# Editing a minibinder against methylated-DNA--protein-cysteine methyltransferase

The target was a bacterial methylated-DNA--protein-cysteine methyltransferase.

Target sequence: MMKAYIQEISHEILNATVVGNDNVVYAVVIGDRKMPEWIYKKLKVVNGENKAAKQIMEYLEGLRKSFSVKPVYLIGTPFQIKVWEETLRIPYGSVISYKALAEKLGIPKGARAIGAALGKNPIPIIVPCHRVLRSDGKIGGFSAGIEVKKRLLSLEAESKD

Starting binder sequence: MTAEEARRELREAQEAGLPREIVMGALMLLSMAEGEPEDSTPEEDREFEEEILRKLREARRRAQ

Computed backbone of the complex, before any changes:
């Protein structure tokens, strides 16, 4: 069973629990949300600092715009993982629509399927599902709540240049 | 379609050993059934579902 360190971080933008080891991140759980059972079933979890948590804190402080840690998906269907991998490519300070993401994935009519997959993202912030908006300009959903999504978008807009 | 119907389509496609691309279609049906409309219309959703189901039926016929 792979060993991972679980670390809580606290910031005025958000609080989170981050699960990772070395250059790998397995999960980010924003706010007071319950830790998913699969974390404890698939990982030997030990309290301790991890690199992903440090990088997320730097990002929240406006000091980091890209992550060097690598997402490793211990859960997700092949479709979900395909969506998350394409989402990972969206640059800091940029946004795209659900329709545009669907087009990039070769399923131009699949925006609904993509939105549902984004809602299941196990590593928000690092896999930047907050950068996906509706094509009509409305913000859309976010697993940790729309206010957190707005704060992340505002952080990135302030720091873009 | 309902989430139960989508799960049944996925199970049957996997049990029949259908091609990976076809199984991906079934996974998309499940994702749609578990989610809310986002940046799409009911007509677009229905058309997408119907195209996936058509491909699933064709693949099943070829596997017989």

All structures, and the effect of every edit on binding, were predicted by computation rather than measured.

## Variant 1: M32->E

M32, in the binder's second helix, lay against target R112 and A113, and its backbone hydrogen-bonded to R112. Placed in the starting design, M32->E shifted predicted binding very unfavorably. The variant could not be positioned reliably on the target. In these surroundings, a charged carboxylate was probably a poor substitute for methionine's nonpolar packing. The starting sequence remained the working design.

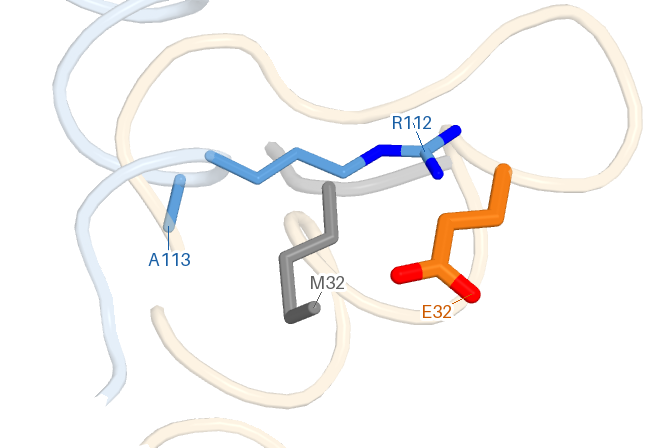
M32->E near target R112 and A113, overlaid on the earlier design's pose, with the old side chain gray, the new one orange and target residues blue. In every panel, a dashed line is a polar contact in that particular model; some don't hold up in repeat predictions, and the text doesn't count them.

## Variant 2: E34->A/P37->R/D45->N

Binder E34, in the second helix, grazed target K120. P37 in the following loop and D45 in the third helix both rested on target R112, with D45 forming a salt bridge. The predicted outcome of E34->A/P37->R/D45->N was a large loss, and the edits were dropped. No dependable pose emerged. Removing a salt bridge while adding positive charge near R112 may have been responsible, but the edits were not tested separately.

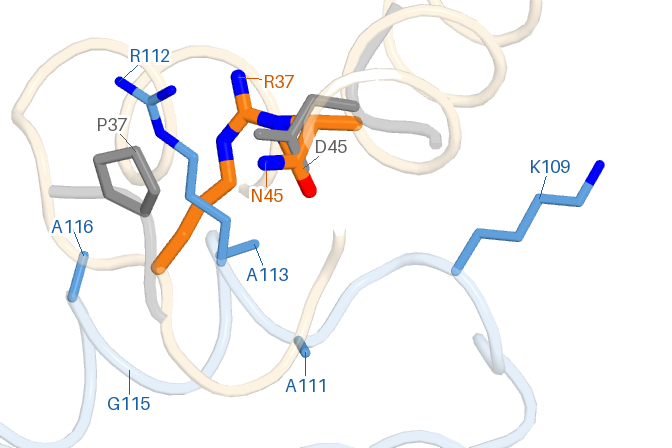
P37->R and D45->N overlaid on the earlier design's pose, near target K109, R112 and A113.

## Variant 3: P37->A

This edit replaced only the binder's loop proline, which leaned on target R112. In the P37->A variant, modelled binding was stronger than in the working design, and the edit was carried forward. A37 only brushed R112, while binder E38 gained contact with target G115. A small residue without proline's ring may have let the loop settle more comfortably.

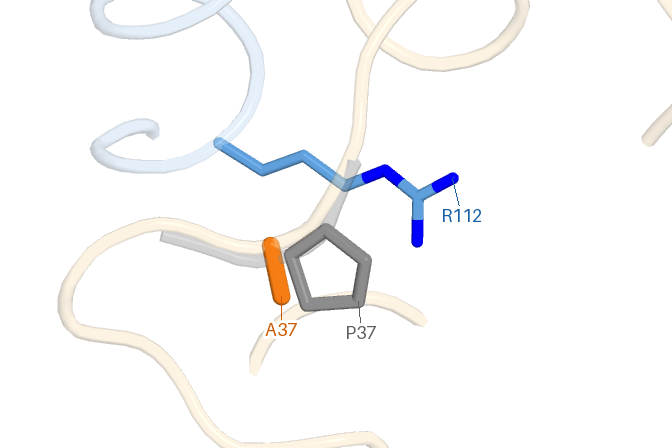
P37->A beside target R112.

## Variant 4: M32->E

With A37 in place, binder M32, the neighbor of target R112 and A113, was again changed to glutamate. M32->E seemed to hurt predicted binding severely and was not kept. The complex had no trustworthy arrangement, suggesting that the loop edit had not made this site any more hospitable to a charge.

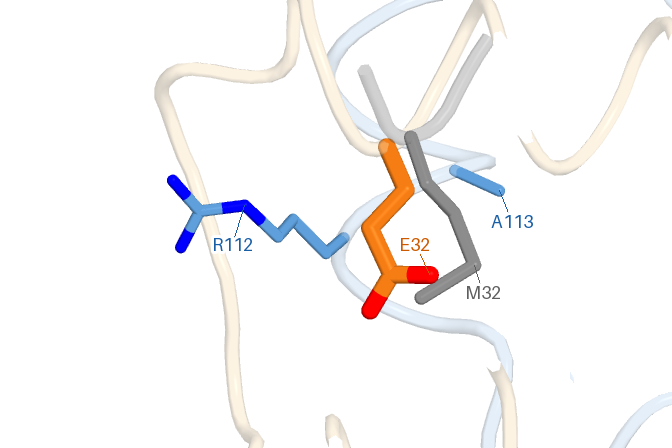
M32->E with target R112 and A113.

## Variant 5: M28->A/S31->A/E36->P

In the binder's second helix, M28 touched target F79 and I107, while S31 touched F79 and A113 and hydrogen-bonded to the A113 backbone. Binder loop residue E36 skimmed target R112. Introducing M28->A/S31->A/E36->P weakened computed binding greatly, so the working design was unchanged.

Both alanines kept only F79, although binder M24 gained contact with target K82. Reduced packing, the missing hydrogen bond and a stiffer loop could each have contributed.

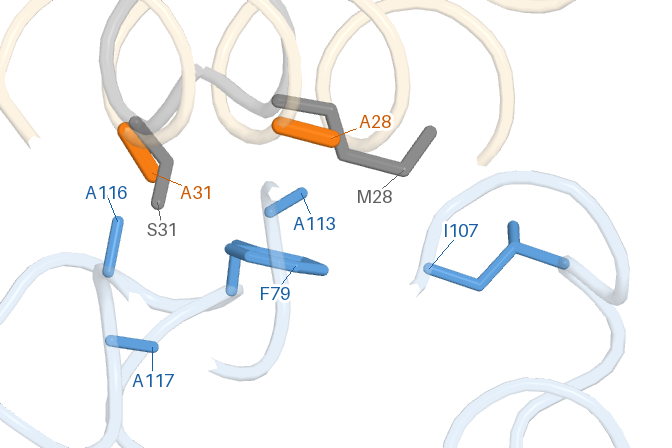
M28->A and S31->A near target F79, I107 and A113.

## Variant 6: S31->A

Binder S31 was next edited alone, at its contact with target F79 and A113. The predicted outcome of S31->A for engagement of the target was a loss, and serine stayed. A31 still met F79 but neither touched A113 nor bonded to its backbone. The hydroxyl apparently helped hold this version of the helix against the target. The loss was smaller than in variant 5, implying that one or both of the other edits there had added to the cost.

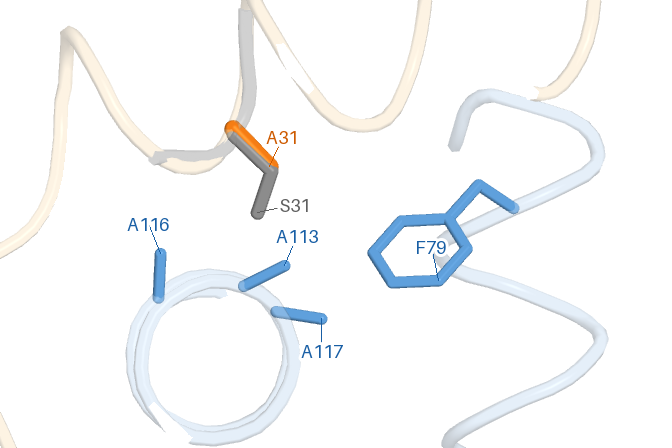
S31->A among target F79, A113, A116 and A117.

## Variant 7: A37->L

Binder A37 made only glancing contact with target R112. In the A37->L variant, the predicted association was far weaker than in the working design, and alanine was retained. No reliable pose was found. Since alanine had outperformed both proline and leucine, this loop position probably had little room for bulk.

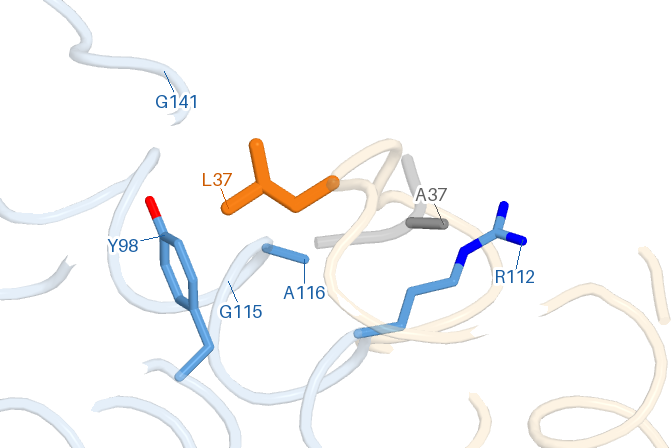
A37->L near target Y98, R112, G115 and G141.

## Variant 8: D45->Y

D45, in the binder's third helix, lay against target R112 and formed a salt bridge with it. D45->Y appeared very damaging to modelled binding and was discarded. The binder's placement became uncertain. A large neutral ring could not replace the charge pairing with arginine and may also have crowded the site, a reading consistent with variant 2, which likewise removed this charge.

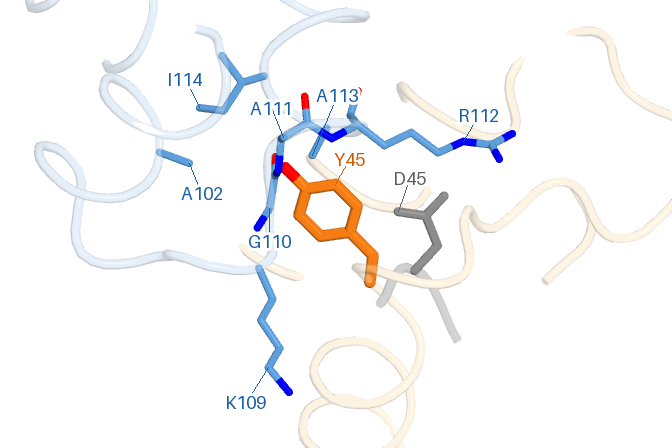
D45->Y overlaid on the earlier design's pose, near target K109, G110, A111 and R112.

## Variant 9: D39->W

Binder loop residue D39 nestled among target Y98, K99, R134 and S135, hydrogen-bonding to the backbones of K99 and S135 and to the S135 side chain. In the working design, D39->W shifted predicted binding sharply for the worse, and it was rejected. No convincing complex resulted. A compact carboxylate is well suited to accepting hydrogen bonds from backbone amides and a hydroxyl, and tryptophan probably could neither fit the space nor supply those bonds.

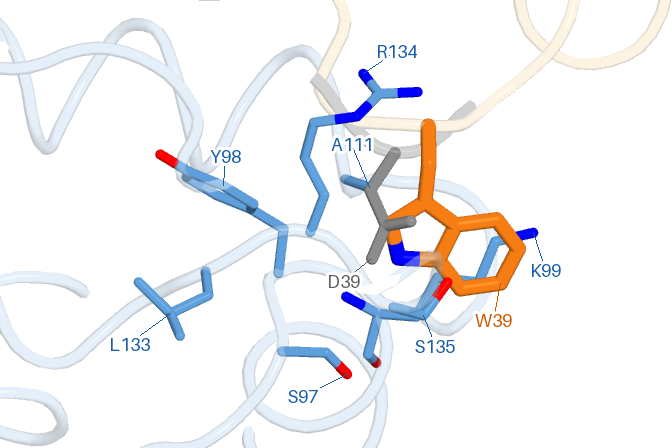
D39->W overlaid on the earlier design's pose, among target Y98, K99, R134 and S135.

## Variant 10: M24->V

M24, in the binder's second helix, covered target P78 and F79. The computed outcome of M24->V was a large loss, and methionine was kept. The pose was too uncertain for contacts to be read. Valine may have been too short to reach this nonpolar patch, and its branching next to the backbone is also less favorable in a helix.

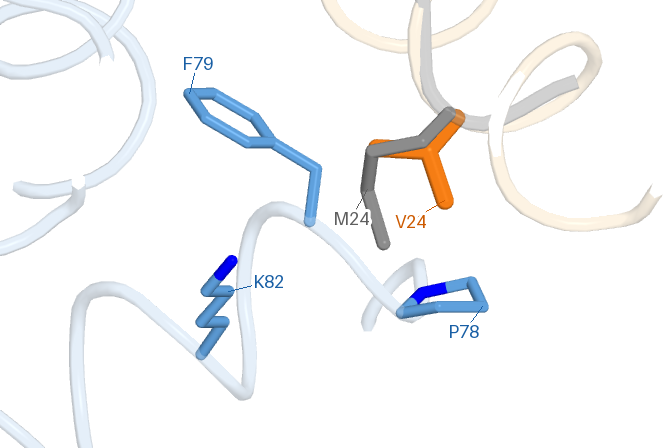
M24->V near target P78, F79 and K82.

## Variant 11: M24->F

The same binder methionine, resting on target P78 and F79, was then exchanged for an aromatic residue. In the M24->F variant, expected binding was weaker than in the working design, which stayed as it was. F24 retained F79 and reached target K82 but gave up P78. Together with the valine result, this suggested that the patch needed methionine's length and flexibility as well as its hydrophobicity.

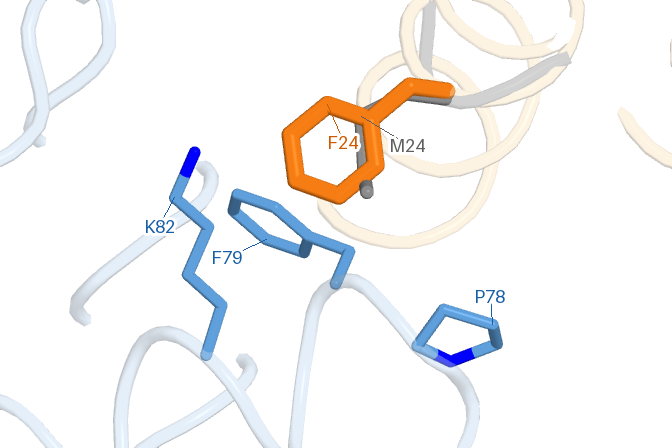
M24->F with target P78, F79 and K82.

## Variant 12: E38->D

Binder loop residue E38 touched target Y98 and G115 and hydrogen-bonded to the backbone of G141. E38->D seemed to hurt predicted binding and was not adopted. D38 kept only the contact with Y98. Because the charge was unchanged, the likely cause was reach, as aspartate is one methylene shorter.

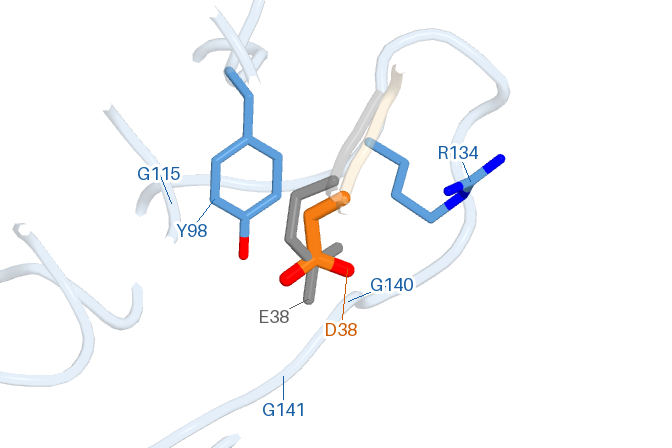
E38->D near target Y98, G115, R134 and G141.

## Variant 13: L27->H/G35->E/F48->D

Binder L27, in the second helix, sat against target T77, P78 and F79. The backbone of binder G35, in the loop, hydrogen-bonded to target R112, and binder F48, in the third helix, lay across target I107, K109 and G110. Together, L27->H/G35->E/F48->D shifted modelled binding very unfavorably, and none was kept.

The variant had no credible pose. Two nonpolar contacts had become polar and the loop had lost a flexible glycine, but the blame could not be assigned to any one edit.

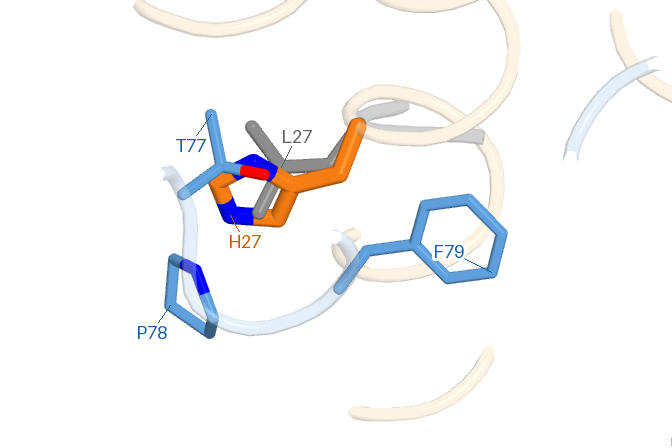
L27->H beside target T77, P78 and F79.

## Variant 14: F48->A

This edit removed the ring of binder F48 from target I107, K109 and G110. The predicted outcome of F48->A was a loss of engagement, so phenylalanine remained. A48 reached only K109. The broad ring probably covered this target loop in a way that a methyl group could not.

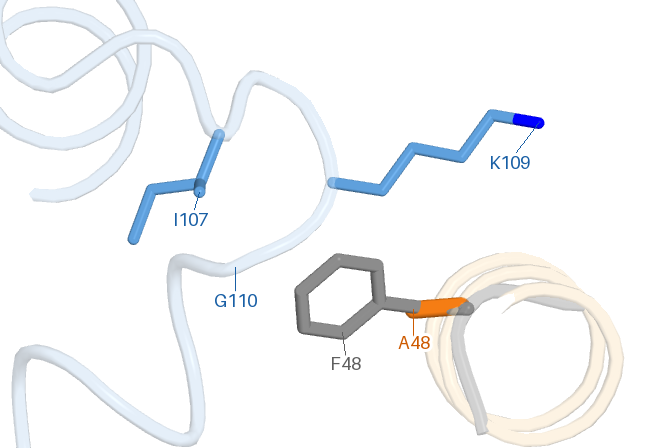
F48->A with target I107, K109 and G110.

## Variant 15: L27->A

Binder L27, in contact with target T77, P78 and F79, was shortened to alanine. In the L27->A variant, predicted binding was far stronger, and this became the working design.

A27 touched only F79, and L10 in the binder's first helix now met target T77. Binder S31 lost its hydrogen bond to target A113, and binder E38 lost contact with target G115. These contacts alone did not explain so large a gain. Leucine may have propped the helices away from the target, with alanine allowing a better seat.

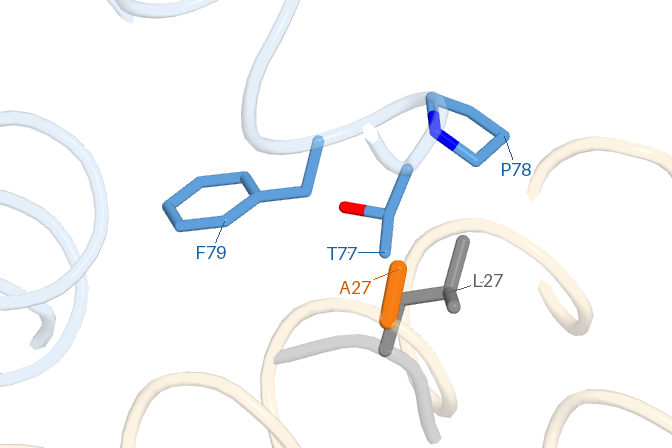
L27->A beside target T77, P78 and F79.

## Variant 16: F48->Y

Binder F48, still spanning target I107, K109 and G110, received a ring hydroxyl. F48->Y seemed to matter little for computed binding, and the working design kept phenylalanine. Y48 touched K109 and G110 but not I107, and the salt bridge to target K109 passed from binder E47 to E51. Either aromatic ring apparently gave adequate cover.

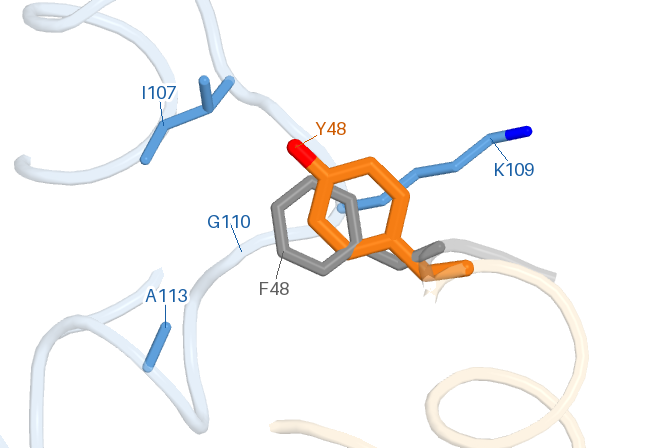
F48->Y near target I107, K109, G110 and A113.

## Variant 17: R20->E/S31->A/M32->E

All three edits lay in the binder's second helix. R20 had no lasting contact with the target, S31 touched target F79 and A113, and M32 touched target R112 and A113, with a backbone hydrogen bond to R112. Placed in the working design, R20->E/S31->A/M32->E shifted predicted binding favorably, and all three were carried forward.

E20 also lacked a lasting contact, and A31 touched both F79 and A113. E32 kept its interactions with R112 and exchanged packing on A113 for a hydrogen bond to that residue's backbone. Binder V23 and E47 gained packing against target P78 and K109, respectively. Binder E38 traded a salt bridge with target R134 for a backbone hydrogen bond, and binder D39 lost a hydrogen bond to the backbone of target Y98.

S31->A and M32->E had each been unfavorable alone, before L27->A was adopted. Possibly glutamate could engage the A113 backbone only once serine had released it and the helix had reseated. No variant separated that explanation from an effect of R20->E.

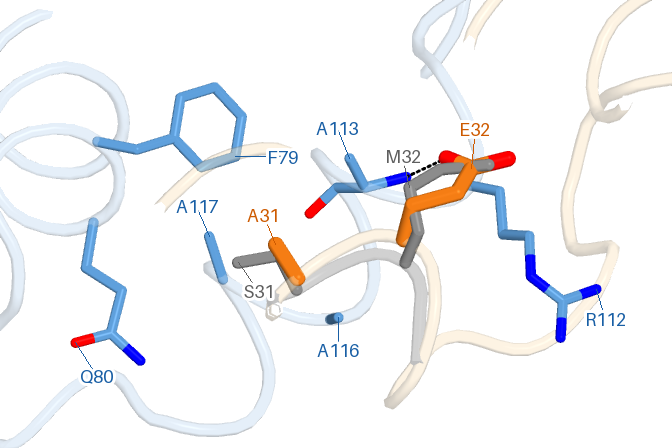
S31->A and M32->E near target F79, R112 and A113.

## The resulting design

Variant 17 was the best design overall, carrying R20->E/L27->A/S31->A/M32->E/P37->A relative to the start. Its predicted binding was far better than that of the starting design, and its interface was modelled with confidence.

Final binder sequence: MTAEEARRELREAQEAGLPEEIVMGAAMLLAEAEGEAEDSTPEEDREFEEEILRKLREARRRAQ

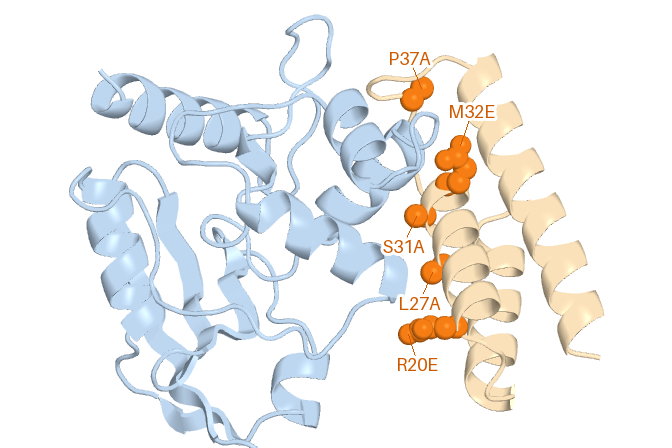
The whole final complex, with the target pale blue, the binder pale orange and the side chains that differ from the start as orange spheres.

## What this target asked of a binder

Against target T77, P78 and F79, the predictions favored a nonpolar helix face with well-matched side-chain sizes. Methionine suited binder position 24 better than valine or phenylalanine, and alanine suited position 27 far better than leucine. Binder M28 also rested on F79, though it was never edited alone. Over target I107, K109 and G110, an aromatic residue at binder position 48 was preferred.

The polar contacts favored acidic side chains in specific places: binder D39 by target K99 and S135, binder D45 opposite target R112, and glutamate rather than aspartate at binder position 38, beside target Y98. Binder E44 and E47 paired with target K99 and K109 but went untested. The binder's loop did best with alanine at position 37.

The predictions disfavored bulky replacements at binder positions 37, 39 and 45, and removal of the ring at position 48. Binder A31 and E32, facing target A113, were favored only together and alongside A27 and E20, so neither should be expected to help as an isolated edit.